Nanobody design against a KANL3/Tex30 hydrolase-like protein

The surface our nanobody covered was the edge of a beta strand and the helices flanking it. It belonged to a KANL3/Tex30 alpha/beta hydrolase-like domain-containing protein from Actinomycetota. Every structure and binding outcome here was predicted by computer, and none was measured.

The target: MTLLLYPGAGSDSSHSSLAAIERWVAPHRCVRADFPYRKEGRKAPDRAPKLMASIRDDIAGLPDDEPLVLGGRSMGGRVCSMIAAGVDEQPPPPNLAGLVLVSYPLHPPGKPDRLRVEHLPQVNVPTLFISGTNDTFGTPDEIREWTATMPRKAKVQHLFVDRKGHDLKGCDHTIAGAVVDFLERVLGSEFRG

The starting nanobody: QVQLVESGGGLAKPGGSLRLSCVATGTTGRIKYAGWYRQAPGKDRELVAEILLSGRTNYADSVKGRFTISRDDAKNAVYLQMSDLKSEDTAVYYCNIAFLDTSGDREFAILYWGQGTRVTVSS

The two are predicted to dock like this:
């Protein structure tokens, strides 16, 4: 299997939580990728169509004869979920087997009516959400409410970390452990033998 | 409200043993994950041992073969058996437990942290 991970808007592929996930899923392939704006040294993210196109390009360079799991932190995870939902008017990758969303940014802080949920009903692969209970981008109740529209095929799993914010500071091992547990369920006992 | 209470810390001599306990109150949920972490003075908190819902365990390299994590679901408790203690094992030990709250066909878990129990290993 291949796990492809993206960072949040203000970070890059070297983020310690992504590195921890890579270490813990070994010897399975894990690719930590950056979006074009980050590679070009810009701080402001590109718009969603360009971010999705970048993910599609990265997927095209990966094996297509094994399961693919997409994911990431904050914005990076959200754009992966848009690929899984076909928001760019292309089908999800045919080998897509799962989605890992760390600190999904349900809405901007202080703007709970600005929801980023319209595509979620079209996500048809197993999906893991990991968030802090104090995350200003979405509370446990808000995330649970708005993900309730996701199909049964999404087999949605939530892990909330008590008294942690959007950055999930100090939670790298917790995040990596939750991802390993999720992958074992999705890919079966052969994932970790 | 869920609370985790660690106990069993204290003073030990090198080569000695301690058994740490972490007992949860305020929940009837099932343990999805549990772990023990430690933080030595001036260092970051690090994973020591973890046990998954499946019963699979993971250990830090520095403790493999010396420490054993276990769980008792009937008591909502997690244990760390520490043997062959070394001075480098001196730290505050924290447990965490994620409790599964299955509502309908979805899995929902919240991970909680304990307050810590001090372990000192000195000659």

Numbering ran sequentially along each chain, with no antibody scheme. Each candidate carried swaps in the binder and was compared with the parent sequence, the best design up to that point.

1. We began in CDR3 with E107Y and Y112T. E107 had paired its backbone with the target strand and formed a salt bridge with target R185, while Y112 rested against target D162. The swaps rendered the binder far less potent in the prediction. No reliable pose emerged, so we could only suspect the lost charge pair.

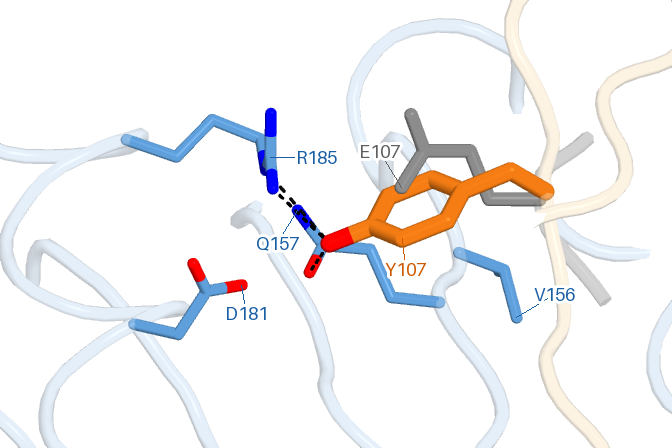
E107Y beside target V156, Q157, D181 and R185, with the old side chain gray, the new one orange and target residues blue, as in all close-ups. In every panel, a dashed line is a polar contact in that particular model; only those that persist from model to model count as bonds in the text.

2. Next came N96P and F108Q, both in CDR3. N96 had grazed target T174, and F108 had lain against target R144, H158 and F160. According to the structural model, the pair decreased binding. P96 made no lasting contact, while Q108 hydrogen-bonded to R144 and kept H158 but lost F160. Reduced hydrophobic contact or a backbone constrained by proline could each have been responsible.

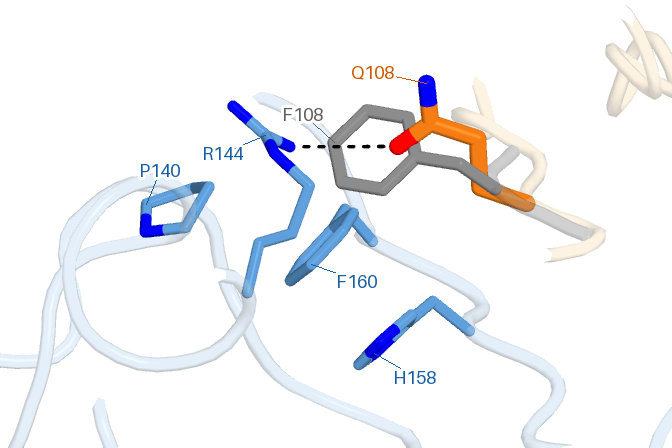
F108Q with target P140, R144, H158 and F160.

3. A109V and L111Y changed two CDR3 residues whose backbones bonded to target H158, F160 and D162. L111 had also touched target V161 and T174. Predicted binding after these swaps deteriorated. The backbone bonds survived and Y111 added target L159, but two salt bridges disappeared, binder R56 to target E184 and binder D105 to target R152. The extra bulk may have nudged the binder out of place.

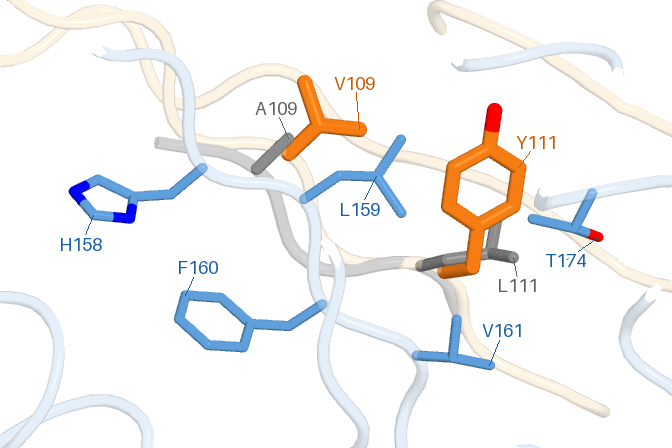
L111Y and A109V with target H158, L159, F160, V161 and T174.

4. Y33F in CDR1 and S54N in CDR2 replaced residues with no lasting hold on the target. They rendered the binder more potent in the prediction, and this candidate became the parent sequence. F33 now met target L159, while N54 still had no regular partner. Shedding a hydroxyl plausibly suited the ring to that hydrophobic spot, though neither swap was tested alone.

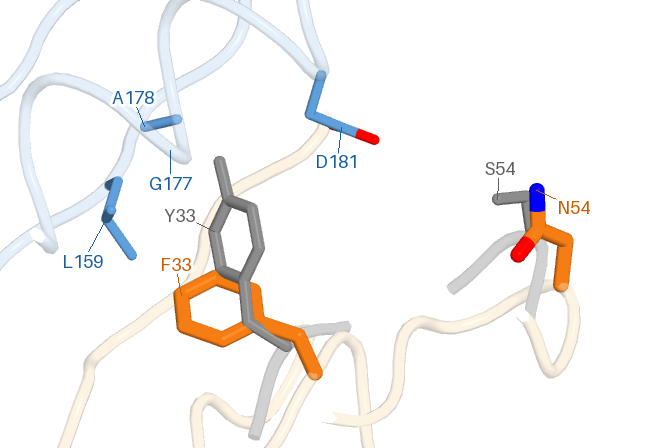
Y33F and S54N with target L159, G177, A178 and D181.

5. K32Q in CDR1 came with E107R. In the parent sequence, K32 had a salt bridge to target D181, and E107 had one to target R185. According to the structural model, binding decreased sharply. Q32 kept a hydrogen bond to D181, and R107 set its positive charge beside that of R185. Losing both bridges while adding repulsion was the likely cost.

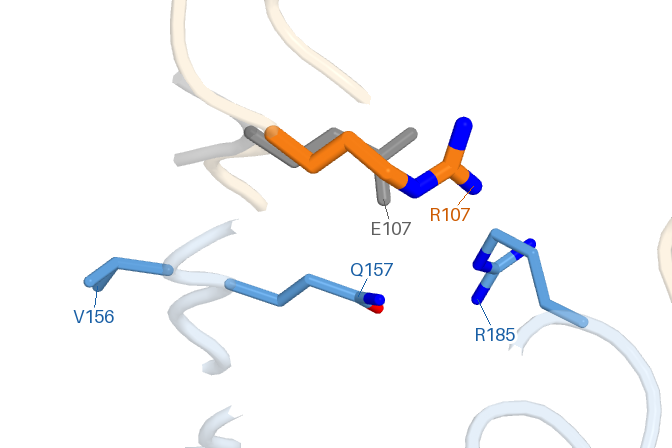
E107R with target V156, Q157 and R185.

6. K32A removed the lysine paired with target D181, and I110L reshaped a CDR3 side chain lying on target F160. Predicted binding deteriorated severely. The model could not place the binder with confidence, so it was unclear whether charge or shape had mattered more.

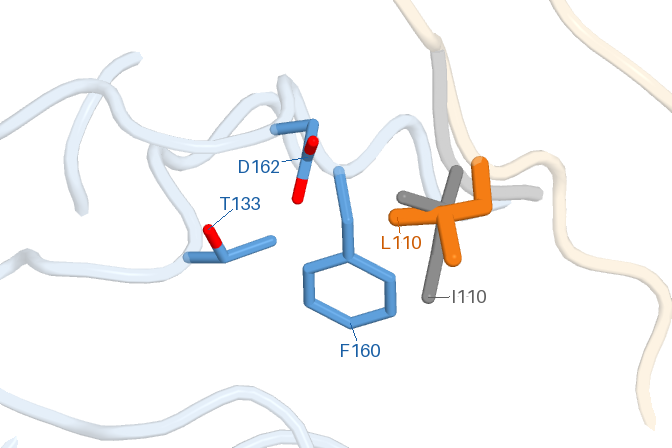
I110L with target T133, F160 and D162.

7. Three CDR3 swaps followed: A98V, S103Y and E107Y. A98 had brushed target L159, S103 had hydrogen-bonded to target R144, and E107 had paired with target R185. The trio rendered the binder much less potent by prediction. With no dependable structure, we could only guess that added bulk or lost polar contacts had done the damage.

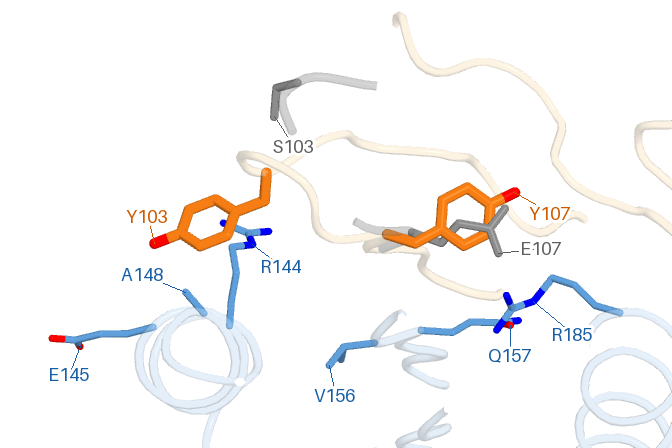
E107Y and S103Y with target R144, E145, A148, V156, Q157 and R185.

8. N58Y was a single swap in CDR2, where the asparagine had no regular target partner. According to the structural model, it increased binding greatly, and the candidate became the parent sequence. Y58 lay against target W24 and hydrogen-bonded to its backbone. Binder L47 and E50 also closed onto W24, and binder F33 reached target A178. Tyrosine apparently suited the site by offering both a broad ring and a hydroxyl.

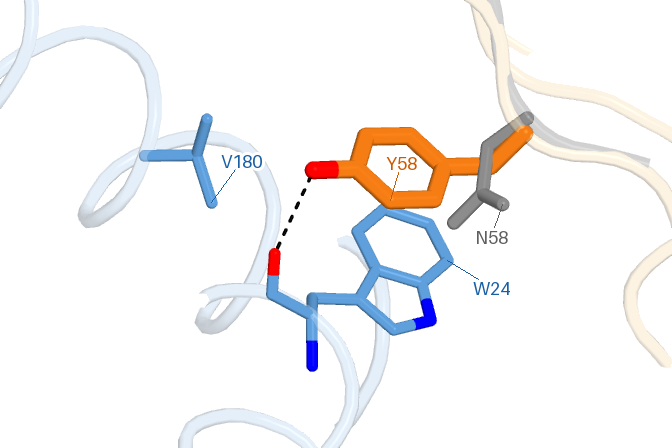
N58Y with target W24 and V180, the old binder laid onto the new pose.

9. N54D, E107V and L111Y came together. By now N54 had a hydrogen bond to target E184, while E107 paired with target R185 and L111 sat against target V161 and T174. Predicted binding deteriorated steeply, and no trustworthy pose was found. An aspartate might have repelled E184, but the other swaps were equally open to suspicion.

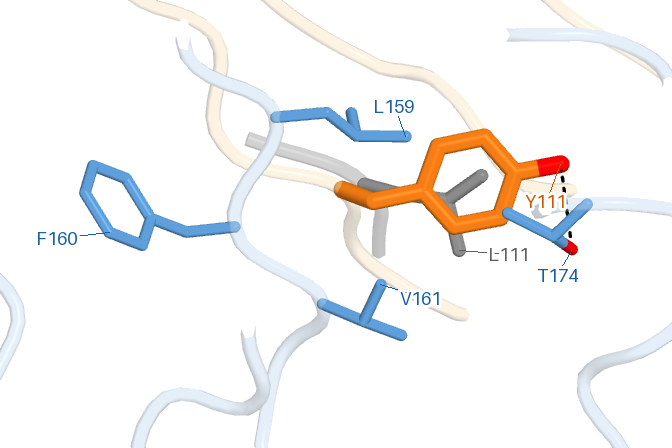
L111Y with target L159, F160, V161 and T174.

10. E50D shortened a CDR2 side chain resting on target W24. With it came E107T, at the partner of target R185, and L111F, at the leucine against target V161 and T174. The three rendered the binder far less potent in the model. The pose was too uncertain for any contacts to explain the result.

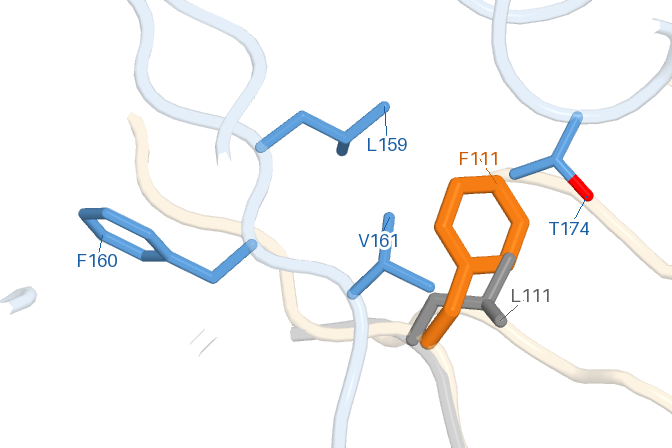
L111F with target L159, F160, V161 and T174.

11. L53R in CDR2 joined F108I and I110T. L53 had only skimmed target D181, F108 had covered target R144, H158 and F160, and I110 had lightly touched target L159 and F160. According to the structural model, binding increased, giving us a new parent sequence. R53 formed a salt bridge with D181 and lay against target R185 despite their like charges. I108 kept all three partners, and T110 settled on F160. The new bridge was a plausible contributor, but the credit could not be divided.

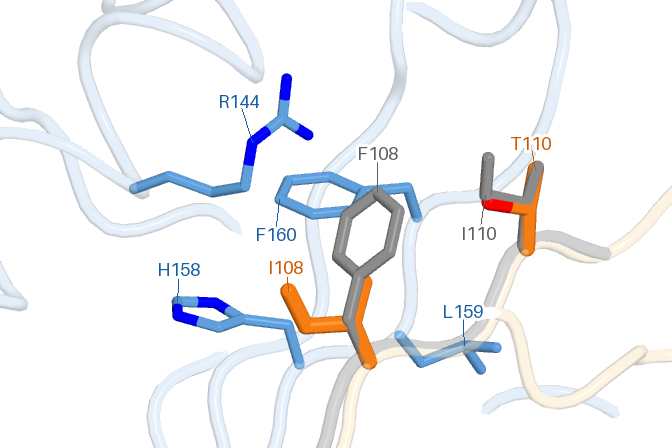
F108I and I110T with target R144, H158, L159 and F160.

12. E107I stood alone. The glutamate had bridged to target R185, though it also lay near the negative charge of target D181. Predicted binding deteriorated. I107 touched target Q157 and R185 and kept its backbone bond to target H158, but the bridge and a backbone bond to target V156 were gone. Binder D105 also lost target R152. Hydrophobic contact seemed a poor substitute for the charge pair.

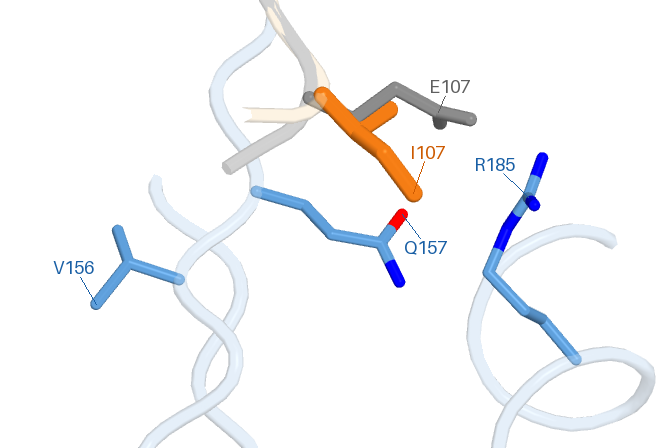
E107I with target V156, Q157 and R185.

13. E50I and Y58G altered two residues lying on target W24, with Y58 also bonded to its backbone. The pair rendered the binder less potent by prediction. I50 maintained its contact, whereas G58 hardly reached the tryptophan. Removal of the ring and its hydrogen bond was the likelier cause, given what tyrosine had added on its own.

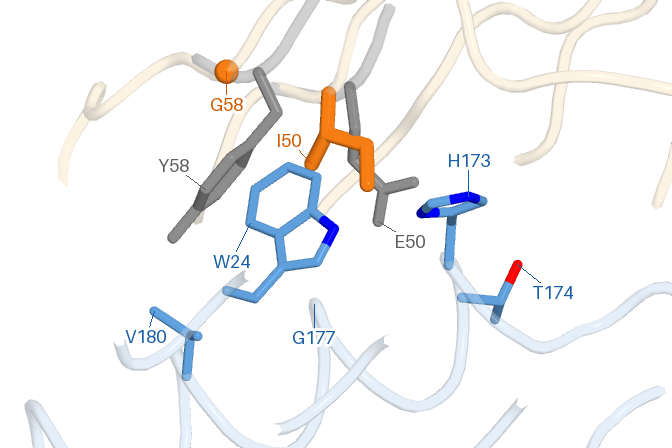
E50I and Y58G with target W24, H173, T174, G177 and V180.

14. R56N replaced a CDR2 arginine that touched target V180 and formed a salt bridge with target E184. According to the structural model, it left binding essentially unaffected, and the parent sequence stayed. N56 made no lasting contact, while binder N54 now leaned on E184. Perhaps that compensated, or perhaps the bridge had been worth little.

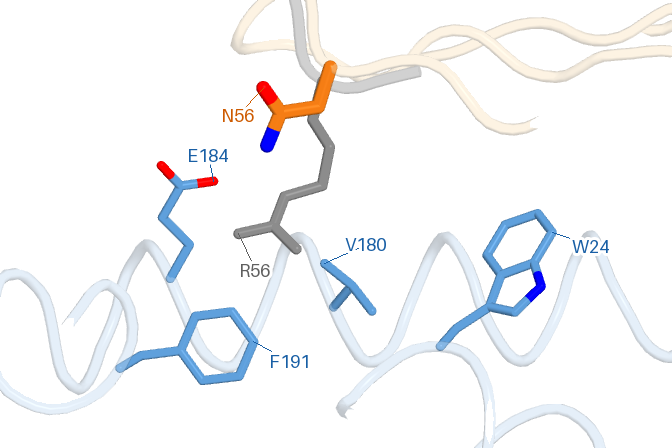
R56N with target W24, V180, E184 and F191.

15. F33Y, Y58L and L111P touched all three loops. F33 had contacted target L159, T174 and A178, Y58 had held target W24, and L111 had made backbone bonds to target F160 and D162. Predicted binding deteriorated drastically, and the pose shifted. Y33 lost L159, L58 lost the hydrogen bond to W24, and P111 lost both backbone bonds. Proline lacks a backbone NH, so it probably disrupted strand pairing, though all three swaps may have contributed.

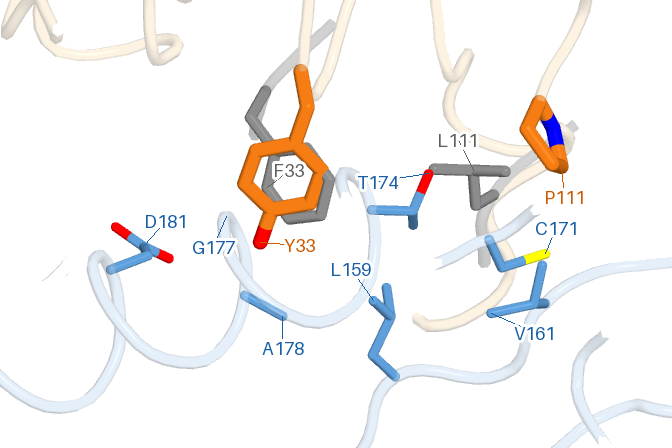
F33Y and L111P with target L159, V161, C171, T174, G177, A178 and D181.

16. Y58F, D105N and E107I each removed a polar feature: the hydroxyl beside the backbone of target W24, and the charges paired with target R152 and R185. They rendered the binder less potent in the prediction. F58 lay on W24 and target V180 without the hydrogen bond, and both salt bridges vanished. E107I had already been unfavorable alone, so the cost of the other two remained uncertain.

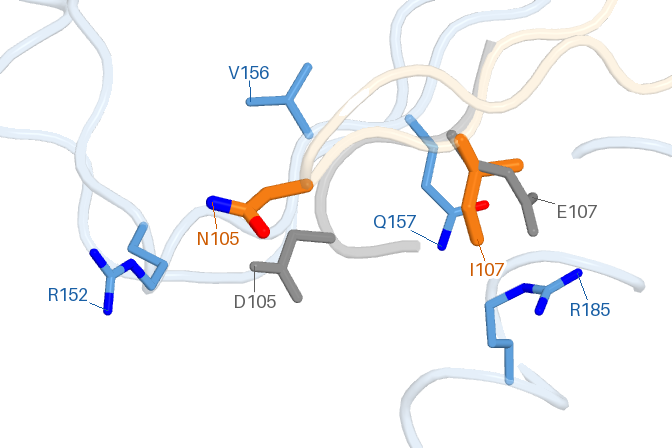
E107I and D105N with target R152, V156, Q157 and R185.

17. R53K, A98G and E107Y changed the arginine bridged to target D181, the alanine grazing target L159 and the glutamate bridged to target R185. According to the structural model, binding decreased greatly. K53 lost its bridge but stayed near the positive R185, G98 made no lasting contact, and Y107 offered R185 a hydrogen bond in place of a charge pair. Binder Y58 also lost its bond to target W24. Dismantling both neighboring bridges probably explained much of the drop.

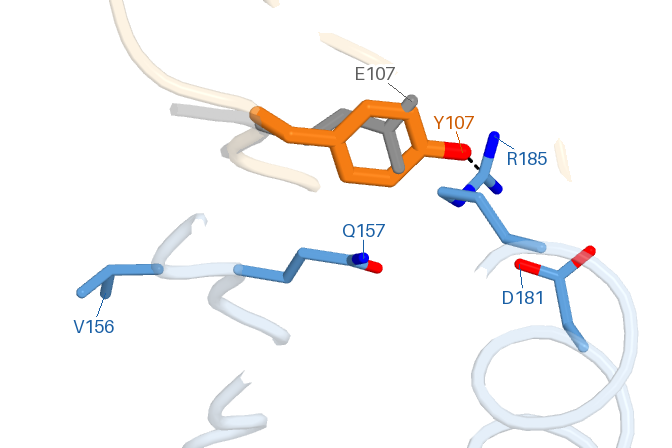
E107Y with target V156, Q157, D181 and R185.

The best design was candidate 11, carrying Y33F, L53R, S54N, N58Y, F108I and I110T. It was predicted to bind far better than the start, with a confidently modelled interface.

Its sequence: QVQLVESGGGLAKPGGSLRLSCVATGTTGRIKFAGWYRQAPGKDRELVAEILRNGRTYYADSVKGRFTISRDDAKNAVYLQMSDLKSEDTAVYYCNIAFLDTSGDREIATLYWGQGTRVTVSS

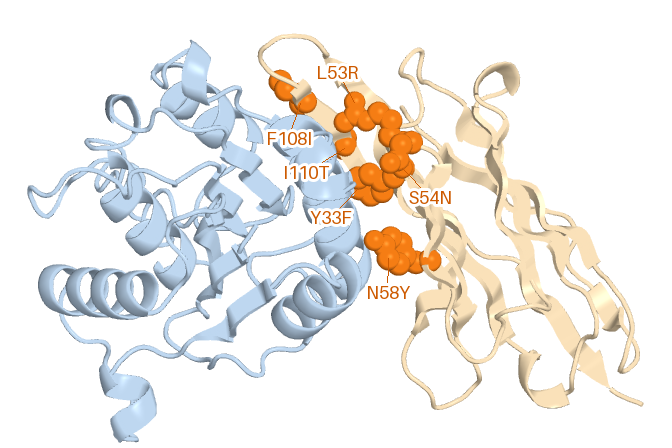
The final complex, with the target pale blue, the binder pale orange and side chains that differ from the start as orange spheres.

So what did this target want? The predictions favored a CDR3 whose backbone, at 107, 109 and 111, paired with the target from V156 to D162. They favored a hydrophobic side chain at binder 108 over target H158 and F160, and leucine at 111. Candidates with an aromatic or proline at 111 all fared worse, although each carried other swaps.

On the helices, the clearest predicted gain came from tyrosine at binder 58 against target W24. Phenylalanine at binder 33, facing target L159 and A178, was favored with less certainty.

Among the charges, the predictions favored glutamate at binder 107 opposite target R185, since every candidate that replaced it lost ground. On weaker evidence, they favored binder K32 and R53 facing target D181, while binder R56 appeared dispensable. The swaps to avoid were those that neutralized or reversed the charge at 107, stripped the ring from 58, or interrupted the backbone pairing.